# Side-chain swaps in a nanobody against a MIP18 family-like protein

Target, a MIP18 family-like domain-containing protein from Balneolaceae: MDSTPIDRRTIVRQLRDVIDPELGVNIVDLGLVYNILIGDDKVVLEYTVTTPGCPMRRYLQQEIEKALESIEEIDNYEAKIVWEPEWNVDMIKDDVEFFAHPPPQQRV

Starting nanobody (VHH): QLQLVESGGGLVQAGGSMRLSCAASGTGDIIAIGWHRQAPGKQRELVAKIFKGRISYDDSVKGRFTISRDNTKNTVYLQMNSLKVEDTAVYYCAAVVLVGGLALYWGQGTQVTVSS

A model of the two together, with the target as the first chain:
């Protein structure tokens, strides 16, 4: 029953719902998704963050897991953070919409 | 941290011209900067941006608006020609800055009013 396996486009589409809360940009357009490895038994997502000290790492991990769990065809997954190659600004998609919404009001 | 200050807005008659300025001060490397606008009752929309040395425009302003940047003054400009009443909006400068990680900054906005 795997003649129509999980479509990589479906995974990418769901990952576009995972938003970096500081930038308001999805993680695919930020260039944070490095590899989607679709095996017979398991989907492995390799992703990164813009800096190793990113305070939102746990949040992003959780949101990625929710996105993968929402795909009915995925029975097993692993979402793992990777550090090679080191993320850089050239990995950001050229047509990203950085400025879609005004930020929350900031206190003085 | 970065501060963005817009200037140049005001009242102009349709067909006229106006130049907006956005002066950036503070720390960090600006990797993207541009202009957005929000008309009354409308969603904020991108007008023009500079990202990775590439310039892009919303289709409604192509050929009429020009974005440019003076890196020596850390300032970005929006030259607006052939203005239409529908260009009336608050115009916001915004920048994405690399300071360890990425951060997004918005200016306070400047009102542009185009009268018929």
């Amino acid at each position: 029953m795997d003649s129509t396996p999980i479509d990589r486009r479906t995974i990418v589409r769901q990952l576009r719902d995972v938003i970096d809360p500081e930038l308001g940009v999805n993680i695919v357009d930020l260039g944070l998704v490095y590899n989607i490895l679709i095996g017979d038994d398991k989907v492995v997502l390799e992703y990164t963050v813009t800096t190793p000290g990113c305070p939102m790492r746990r949040y992003l991990q959780q949101e990625i897991e929710k996105a993968l769990e929402s795909i009915e065809e995925i029975d097993n997954y692993e979402a793992k953070i990777v550090w090679e190659p080191e993320w850089n600004v050239d990995m950001i998609k050229d047509d990203v919409e950085f400025f879609a919404h005004p930020p929350p009001q900031q206190r003085v | 941290q970065l501060q963005l200050v817009e200037s140049g807005g005001g009242l102009v008659q349709a067909g006229g011209s106006m130049r907006l300025s956005c002066a950036a001060s503070g720390t960090g490397d600006i990797i993207a900067i541009g202009w957005h606008r929000q008309a009354p009752g409308k969603q904020r929309e991108l007008v023009a941006k500079i990202f990775k040395g590439r310039i892009s425009y919303d289709d409604s302003v192509k050929g009429r608006f020009t974005i440019s940047r003076d890196n020596t003054k850390n300032t970005v400009y929006l030259q607006m020609n052939s203005l239409k009443v529908e260009d009336t909006a608050v115009y916001y400068c915004a920048a994405v800055v690399l300071v360890g990680g990425l951060a997004l900054y918005w200016g306070q906005g400047t009102q542009v009013t185009v009268s018929s």

The target site combines hydrophobic side chains, including Leu23, Trp87, Val89, Phe98 and Phe99, with acidic Asp94 and exposed loop backbone. Numbering runs sequentially along each chain, without an antibody scheme. Every swap is made in the binder, on the best design so far, called the incumbent. All structures and outcomes here are computed predictions, unverified by experiment.

## Trial 1

Q: Lys52 in CDR2 forms a salt bridge with target Asp94 and a hydrogen bond to target Ile92's backbone. What is the predicted effect of p.Lys52Asn on binding?

A: Neutral. Asparagine holds no lasting contact, while binder Lys49 gains one with target Phe99. The lysine's bonds appear dispensable here.

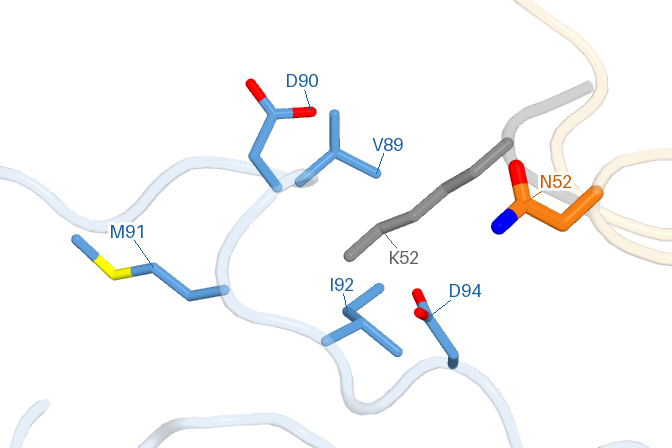
The p.Lys52Asn swap, with the old side chain gray, the new one orange and target residues, including Ile92 and Asp94, blue. Dashes in these pictures mark polar contacts in a single prediction; a bond that most other predictions lack is treated as absent in the text.

## Trial 2

Q: Arg54 in CDR2 also pairs with target Asp94. Would you tell me whether p.Arg54His is predicted to bind more tightly or more loosely than the incumbent?

A: Neither; it does about as well. Histidine loses the salt bridge, perhaps cheaply because binder Lys52 still pairs with that aspartate.

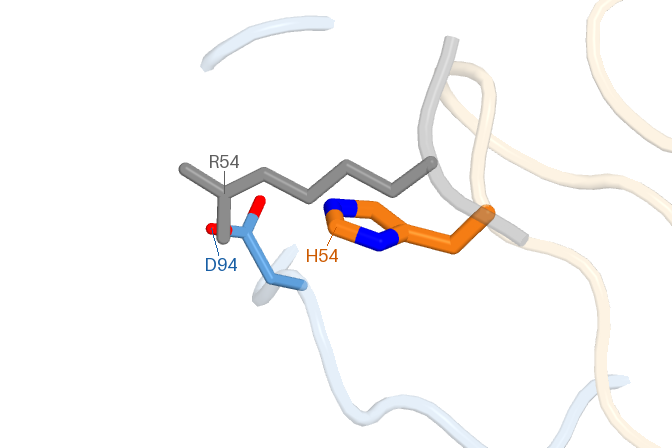
The p.Arg54His swap beside target Asp94.

## Trial 3

Q: Leu102 in CDR3 nestles against target Leu23, Thr50 and Trp87. Would dropping p.Leu102Tyr from the panel mean missing a better binder?

A: No, predicted binding declines. The variant has no reliable placement on the target, possibly because tyrosine's long, rigid side chain outgrows the space.

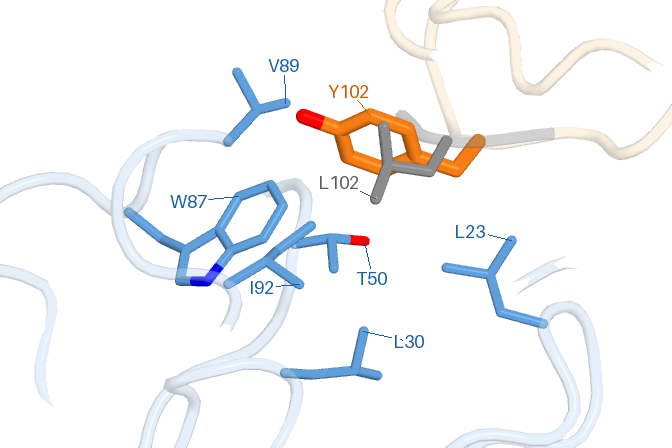
The p.Leu102Tyr swap among target Leu23, Thr50 and Trp87.

## Trial 4

Q: Phe51 in CDR2 lies against target Ile92, Asp94, Val96 and Phe98. How would binding shift with p.Phe51Asn?

A: It is predicted to hold steady. Asparagine trades the packing for a hydrogen bond to target Val96's backbone. Binder Lys49 moves its backbone bond from target Val96 to Phe98, while binder Arg54 gains one and Lys52 loses one. This rearrangement may offset the missing ring.

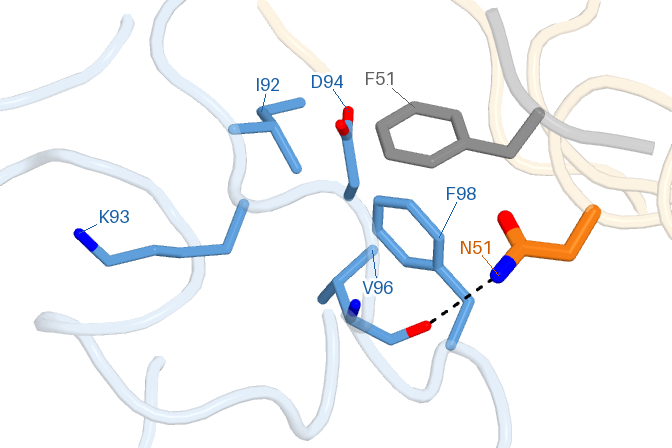
The p.Phe51Asn swap near target Ile92, Val96 and Phe98.

## Trial 5

Q: Binder Lys52 still bonds to target Ile92 and Asp94. What is the predicted effect of p.Lys52Val?

A: Negative. No dependable bound arrangement emerges. Since asparagine is tolerated, the trouble may be valine's branched, nonpolar shape more than the lost charge.

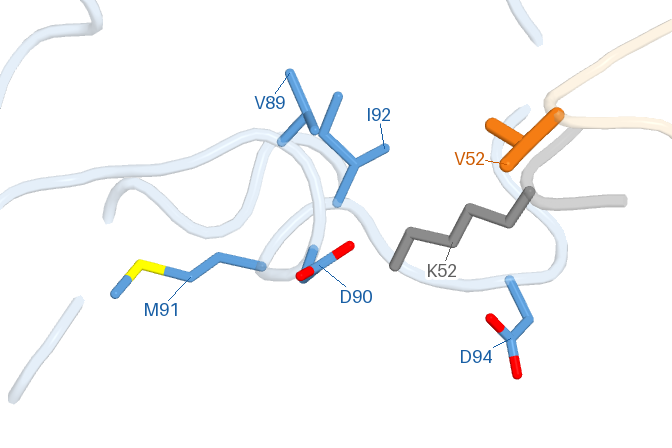
The p.Lys52Val swap near target Ile92 and Asp94.

## Trial 6

Q: Ala32 in CDR1 touches target Phe98. Is p.Ala32Phe expected to bind more tightly or more loosely than the incumbent?

A: More tightly, and it becomes the incumbent. The ring reaches both target Phe98 and Phe99. Burying more aromatic surface probably outweighs the loss of binder Lys49's hydrogen bond to target Val96.

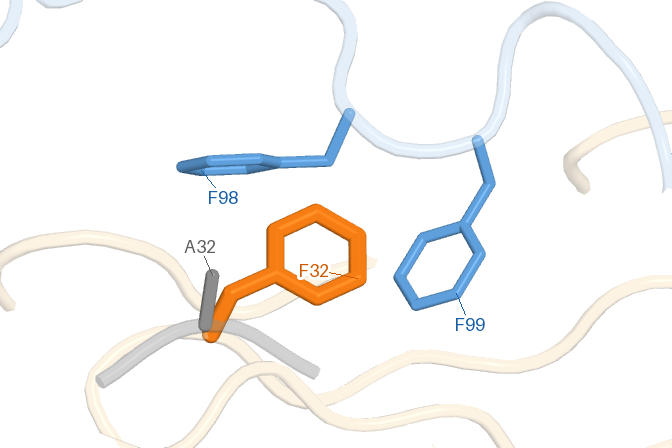
The p.Ala32Phe swap beside target Phe98 and Phe99.

## Trial 7

Q: Ala103 in CDR3 has no persistent contact with the target. If we skip p.Ala103Arg, do we miss a better binder?

A: No, predicted binding is about the same. Arginine finds no partner either, so its charge probably stays in solvent.

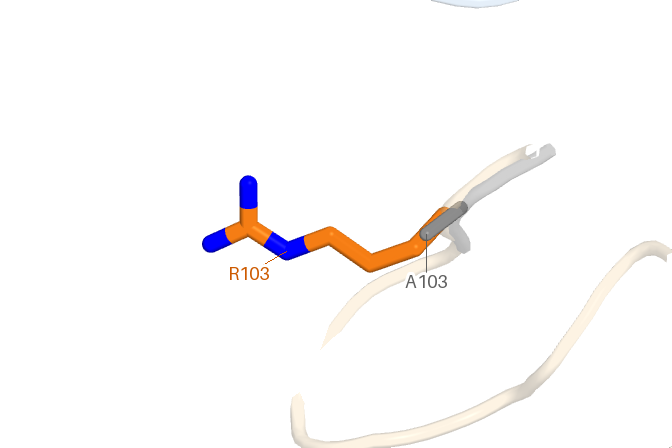
The p.Ala103Arg swap, with no target residue close enough to draw.

## Trial 8

Q: Ile31 in CDR1 rests on target Val89. How would binding shift if the binder took on p.Ile31Val?

A: Little change is predicted. Valine keeps that contact, suggesting that isoleucine's extra carbon adds little.

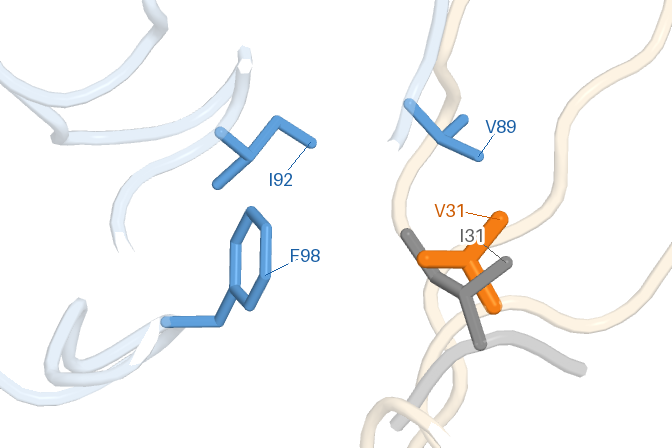
The p.Ile31Val swap near target Val89, Ile92 and Phe98.

## Trial 9

Q: The binder's own Val96, in CDR3, presses against target Phe98 and Phe99. What is the predicted effect of p.Val96Glu?

A: Strongly negative. The complex cannot be modelled with confidence. Burying a carboxylate against these rings would likely strip away its water without supplying a countercharge.

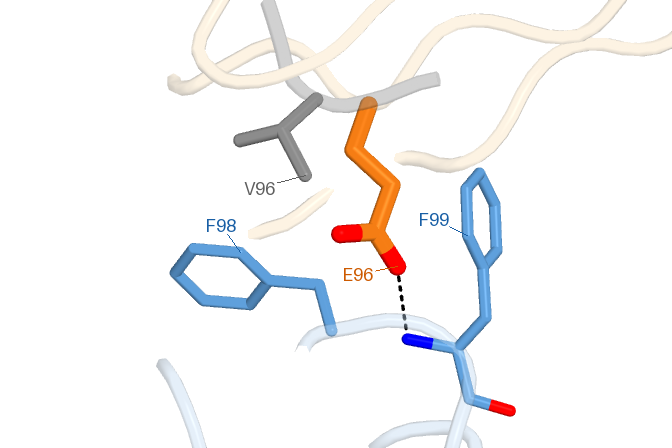
The p.Val96Glu swap beside target Phe98 and Phe99.

## Trial 10

Q: Leu104 in CDR3 contacts target Phe99. Could you say whether p.Leu104Trp is predicted to bind more tightly or more loosely than the incumbent?

A: Far more loosely. No trustworthy placement emerges, and a plausible inference is that the bulky indole crowds the interface.

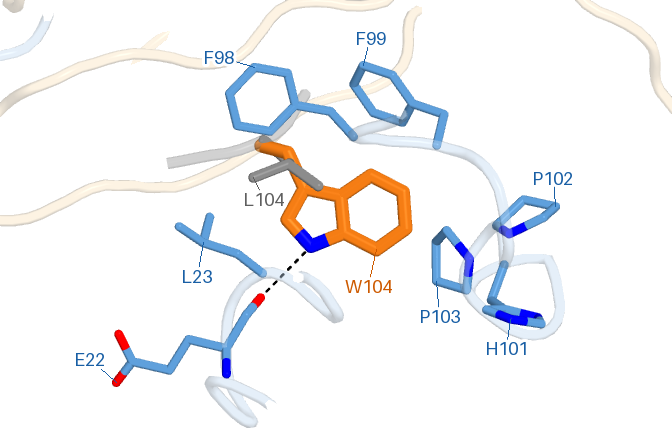
The p.Leu104Trp swap near target Glu22, Leu23, Phe98 and Phe99.

## Trial 11

Q: Binder Phe32 spans target Phe98 and Phe99. Would leaving out p.Phe32Leu cost us a better binder?

A: No, modelled binding declines. Leucine reaches only Phe98. Binder Phe51 also loses target Phe98, and binder Trp106 loses target Pro103, although binder Lys49 regains its backbone bond. As with alanine, the side chain seems too small to cover both rings.

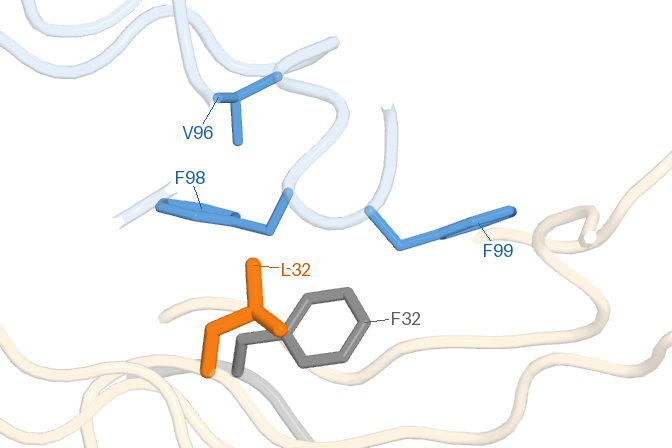
The p.Phe32Leu swap near target Val96, Phe98 and Phe99.

## Trial 12

Q: Binder Lys52 now leans on target Asp90, bonds to the backbones of Asp90 and Ile92, and pairs with Asp94. How would binding respond to p.Lys52Asp?

A: It is expected to weaken. Aspartate keeps none of these contacts, and binder Trp106 loses target Pro103. Repulsion from the target's nearby aspartates is a likely cause.

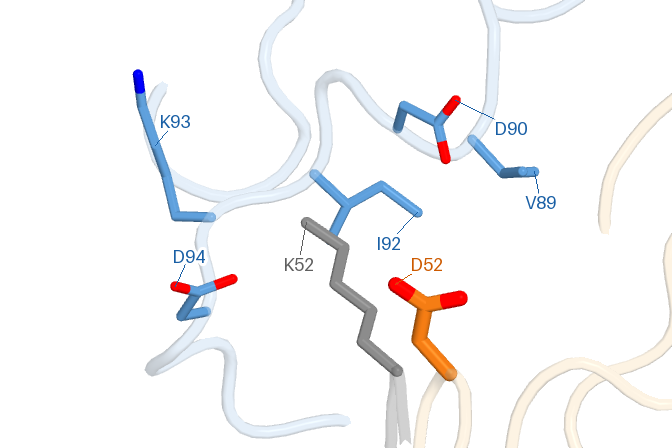
The p.Lys52Asp swap near target Asp90, Ile92 and Asp94.

## Trial 13

Q: Binder Arg54 retains its salt bridge to target Asp94. What is the computed effect of p.Arg54Asn?

A: Neutral. Like histidine, asparagine makes no lasting contact, which again suggests that this bridge contributes little.

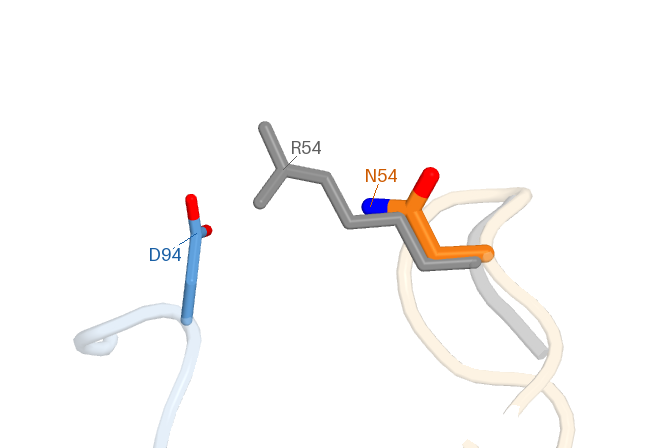
The p.Arg54Asn swap beside target Asp94.

## Trial 14

Q: Binder Phe51 still touches target Ile92, Asp94, Val96 and Phe98. With binder Phe32 present, is p.Phe51Asn predicted to bind more tightly or more loosely than the incumbent?

A: Far more loosely, with no reliable bound arrangement. Only position 32 differs from trial 4, where this swap is neutral. Both binder rings meet target Phe98, so the fit of Phe32 may depend on Phe51.

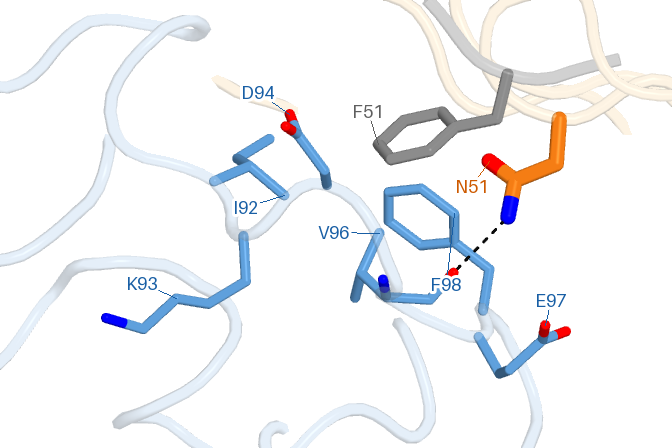
The p.Phe51Asn swap near target Ile92, Asp94, Val96 and Phe98.

## Trial 15

Q: Ala94 in CDR3 touches target Phe99. Suppose we drop p.Ala94Asn: do we overlook a better binder?

A: No, it is predicted to bind about as well. Asparagine bonds to target Phe98's backbone, and binder Lys49 to target Val96's, but binder positions 94 and 104 lose target Phe99. The polar gains may balance the lost packing.

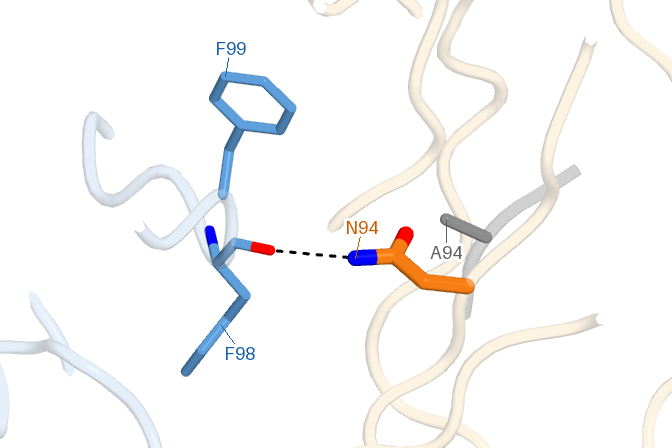
The p.Ala94Asn swap beside target Phe98 and Phe99.

## Trial 16

Q: Binder Leu104 sits against target Phe99. How would binding shift with p.Leu104Ala?

A: It is predicted to strengthen, and this variant becomes the incumbent. Alanine keeps Phe99 and adds packing and a backbone hydrogen bond with target Glu22. Binder Val96 reaches target Leu23, and binder Leu102 gains a backbone bond to target Thr50, though contacts with target Asp90 and Pro103 lapse. A smaller side chain probably lets CDR3 settle closer, consistent with tryptophan's poor showing.

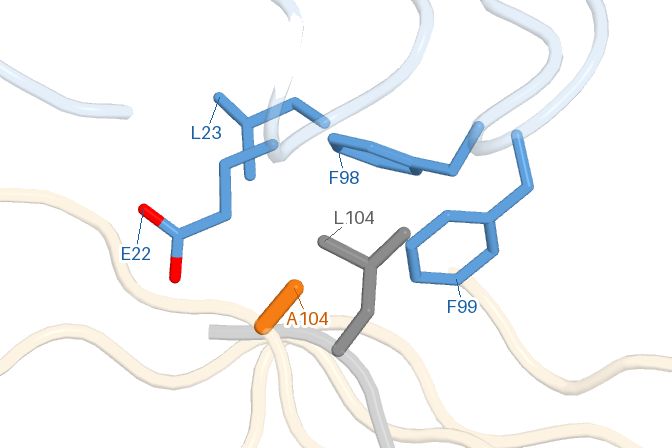
The p.Leu104Ala swap near target Glu22, Leu23 and Phe99.

## Trial 17

Q: Binder Lys52 keeps its bonds to target Ile92 and Asp94. What is the predicted effect of p.Lys52Ile?

A: Negative. Isoleucine loses both, although binder Arg54 gains a bond to target Asp94's backbone and binder Leu102 reaches target Phe98. As with valine, a branched, oily side chain seems ill suited to this polar spot.

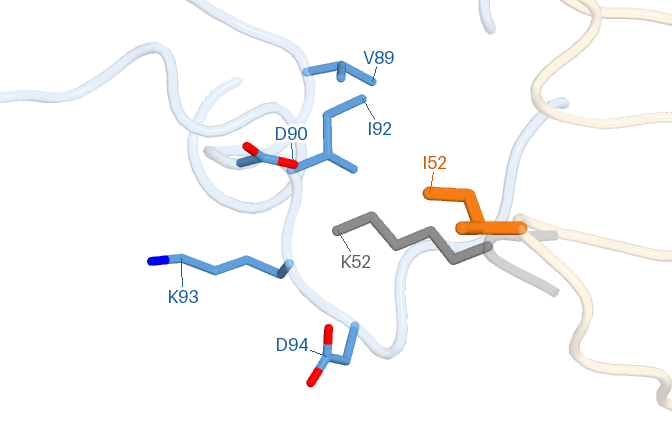
The p.Lys52Ile swap near target Ile92 and Asp94.

## Trial 18

Q: Binder Leu102 meets target Leu23, Thr50 and Trp87, with a backbone bond to Thr50. Is p.Leu102Asn expected to bind more tightly or more loosely than the incumbent?

A: Far more loosely. Asparagine touches target Glu22 and Leu23 but gives up Thr50 and Trp87. Binder Ala104 loses its backbone bond, and binder Leu98 shifts from target Val89 to Trp87. A short polar group probably fills this hydrophobic recess poorly, unsettling the loop.

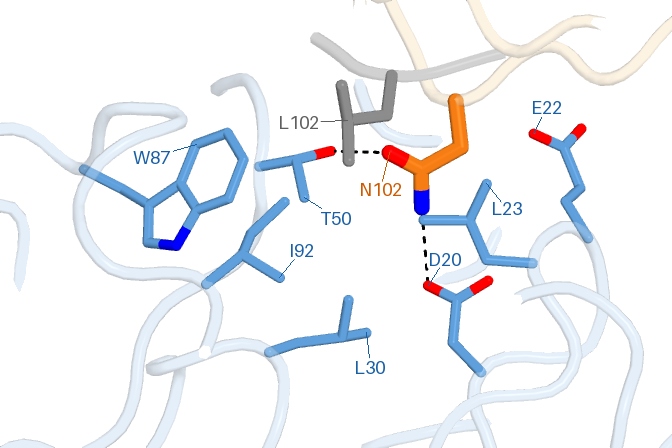
The p.Leu102Asn swap among target Glu22, Leu23, Thr50 and Trp87.

## What this target wants

The best design carries p.Ala32Phe/p.Leu104Ala. It is predicted to bind far better than the start, with moderate confidence in the modelled interface.

Final sequence: QLQLVESGGGLVQAGGSMRLSCAASGTGDIIFIGWHRQAPGKQRELVAKIFKGRISYDDSVKGRFTISRDNTKNTVYLQMNSLKVEDTAVYYCAAVVLVGGLAAYWGQGTQVTVSS

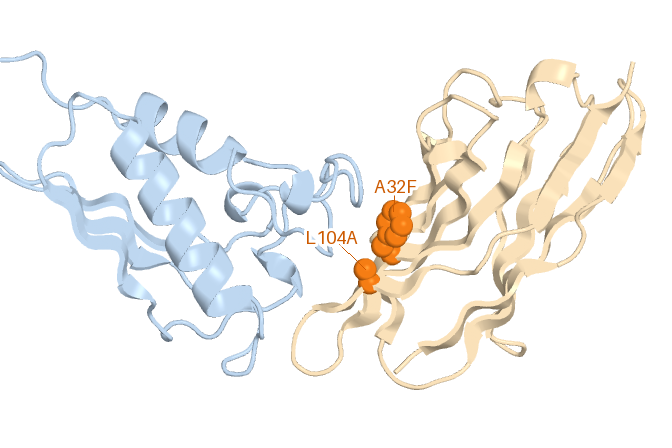
The whole final complex, with the target pale blue, the binder pale orange and the side chains from p.Ala32Phe/p.Leu104Ala as orange spheres.

The predictions favor hydrophobic cover for target Phe98 and Phe99, supplied by binder Phe32, Phe51 and Val96. They also favor leucine at binder position 102, against target Leu23, Thr50 and Trp87, and a small alanine at 104. Lysine suits binder position 52, near target Asp94, although asparagine matches it in the starting design. Binder positions 31, 54, 94 and 103 tolerate the swaps tried.

In the binder, the predictions argue against an acid at 52 or 96, valine or isoleucine at 52, tyrosine or asparagine at 102, bulk at 104, and giving up either ring once Phe32 and Phe51 are both in place.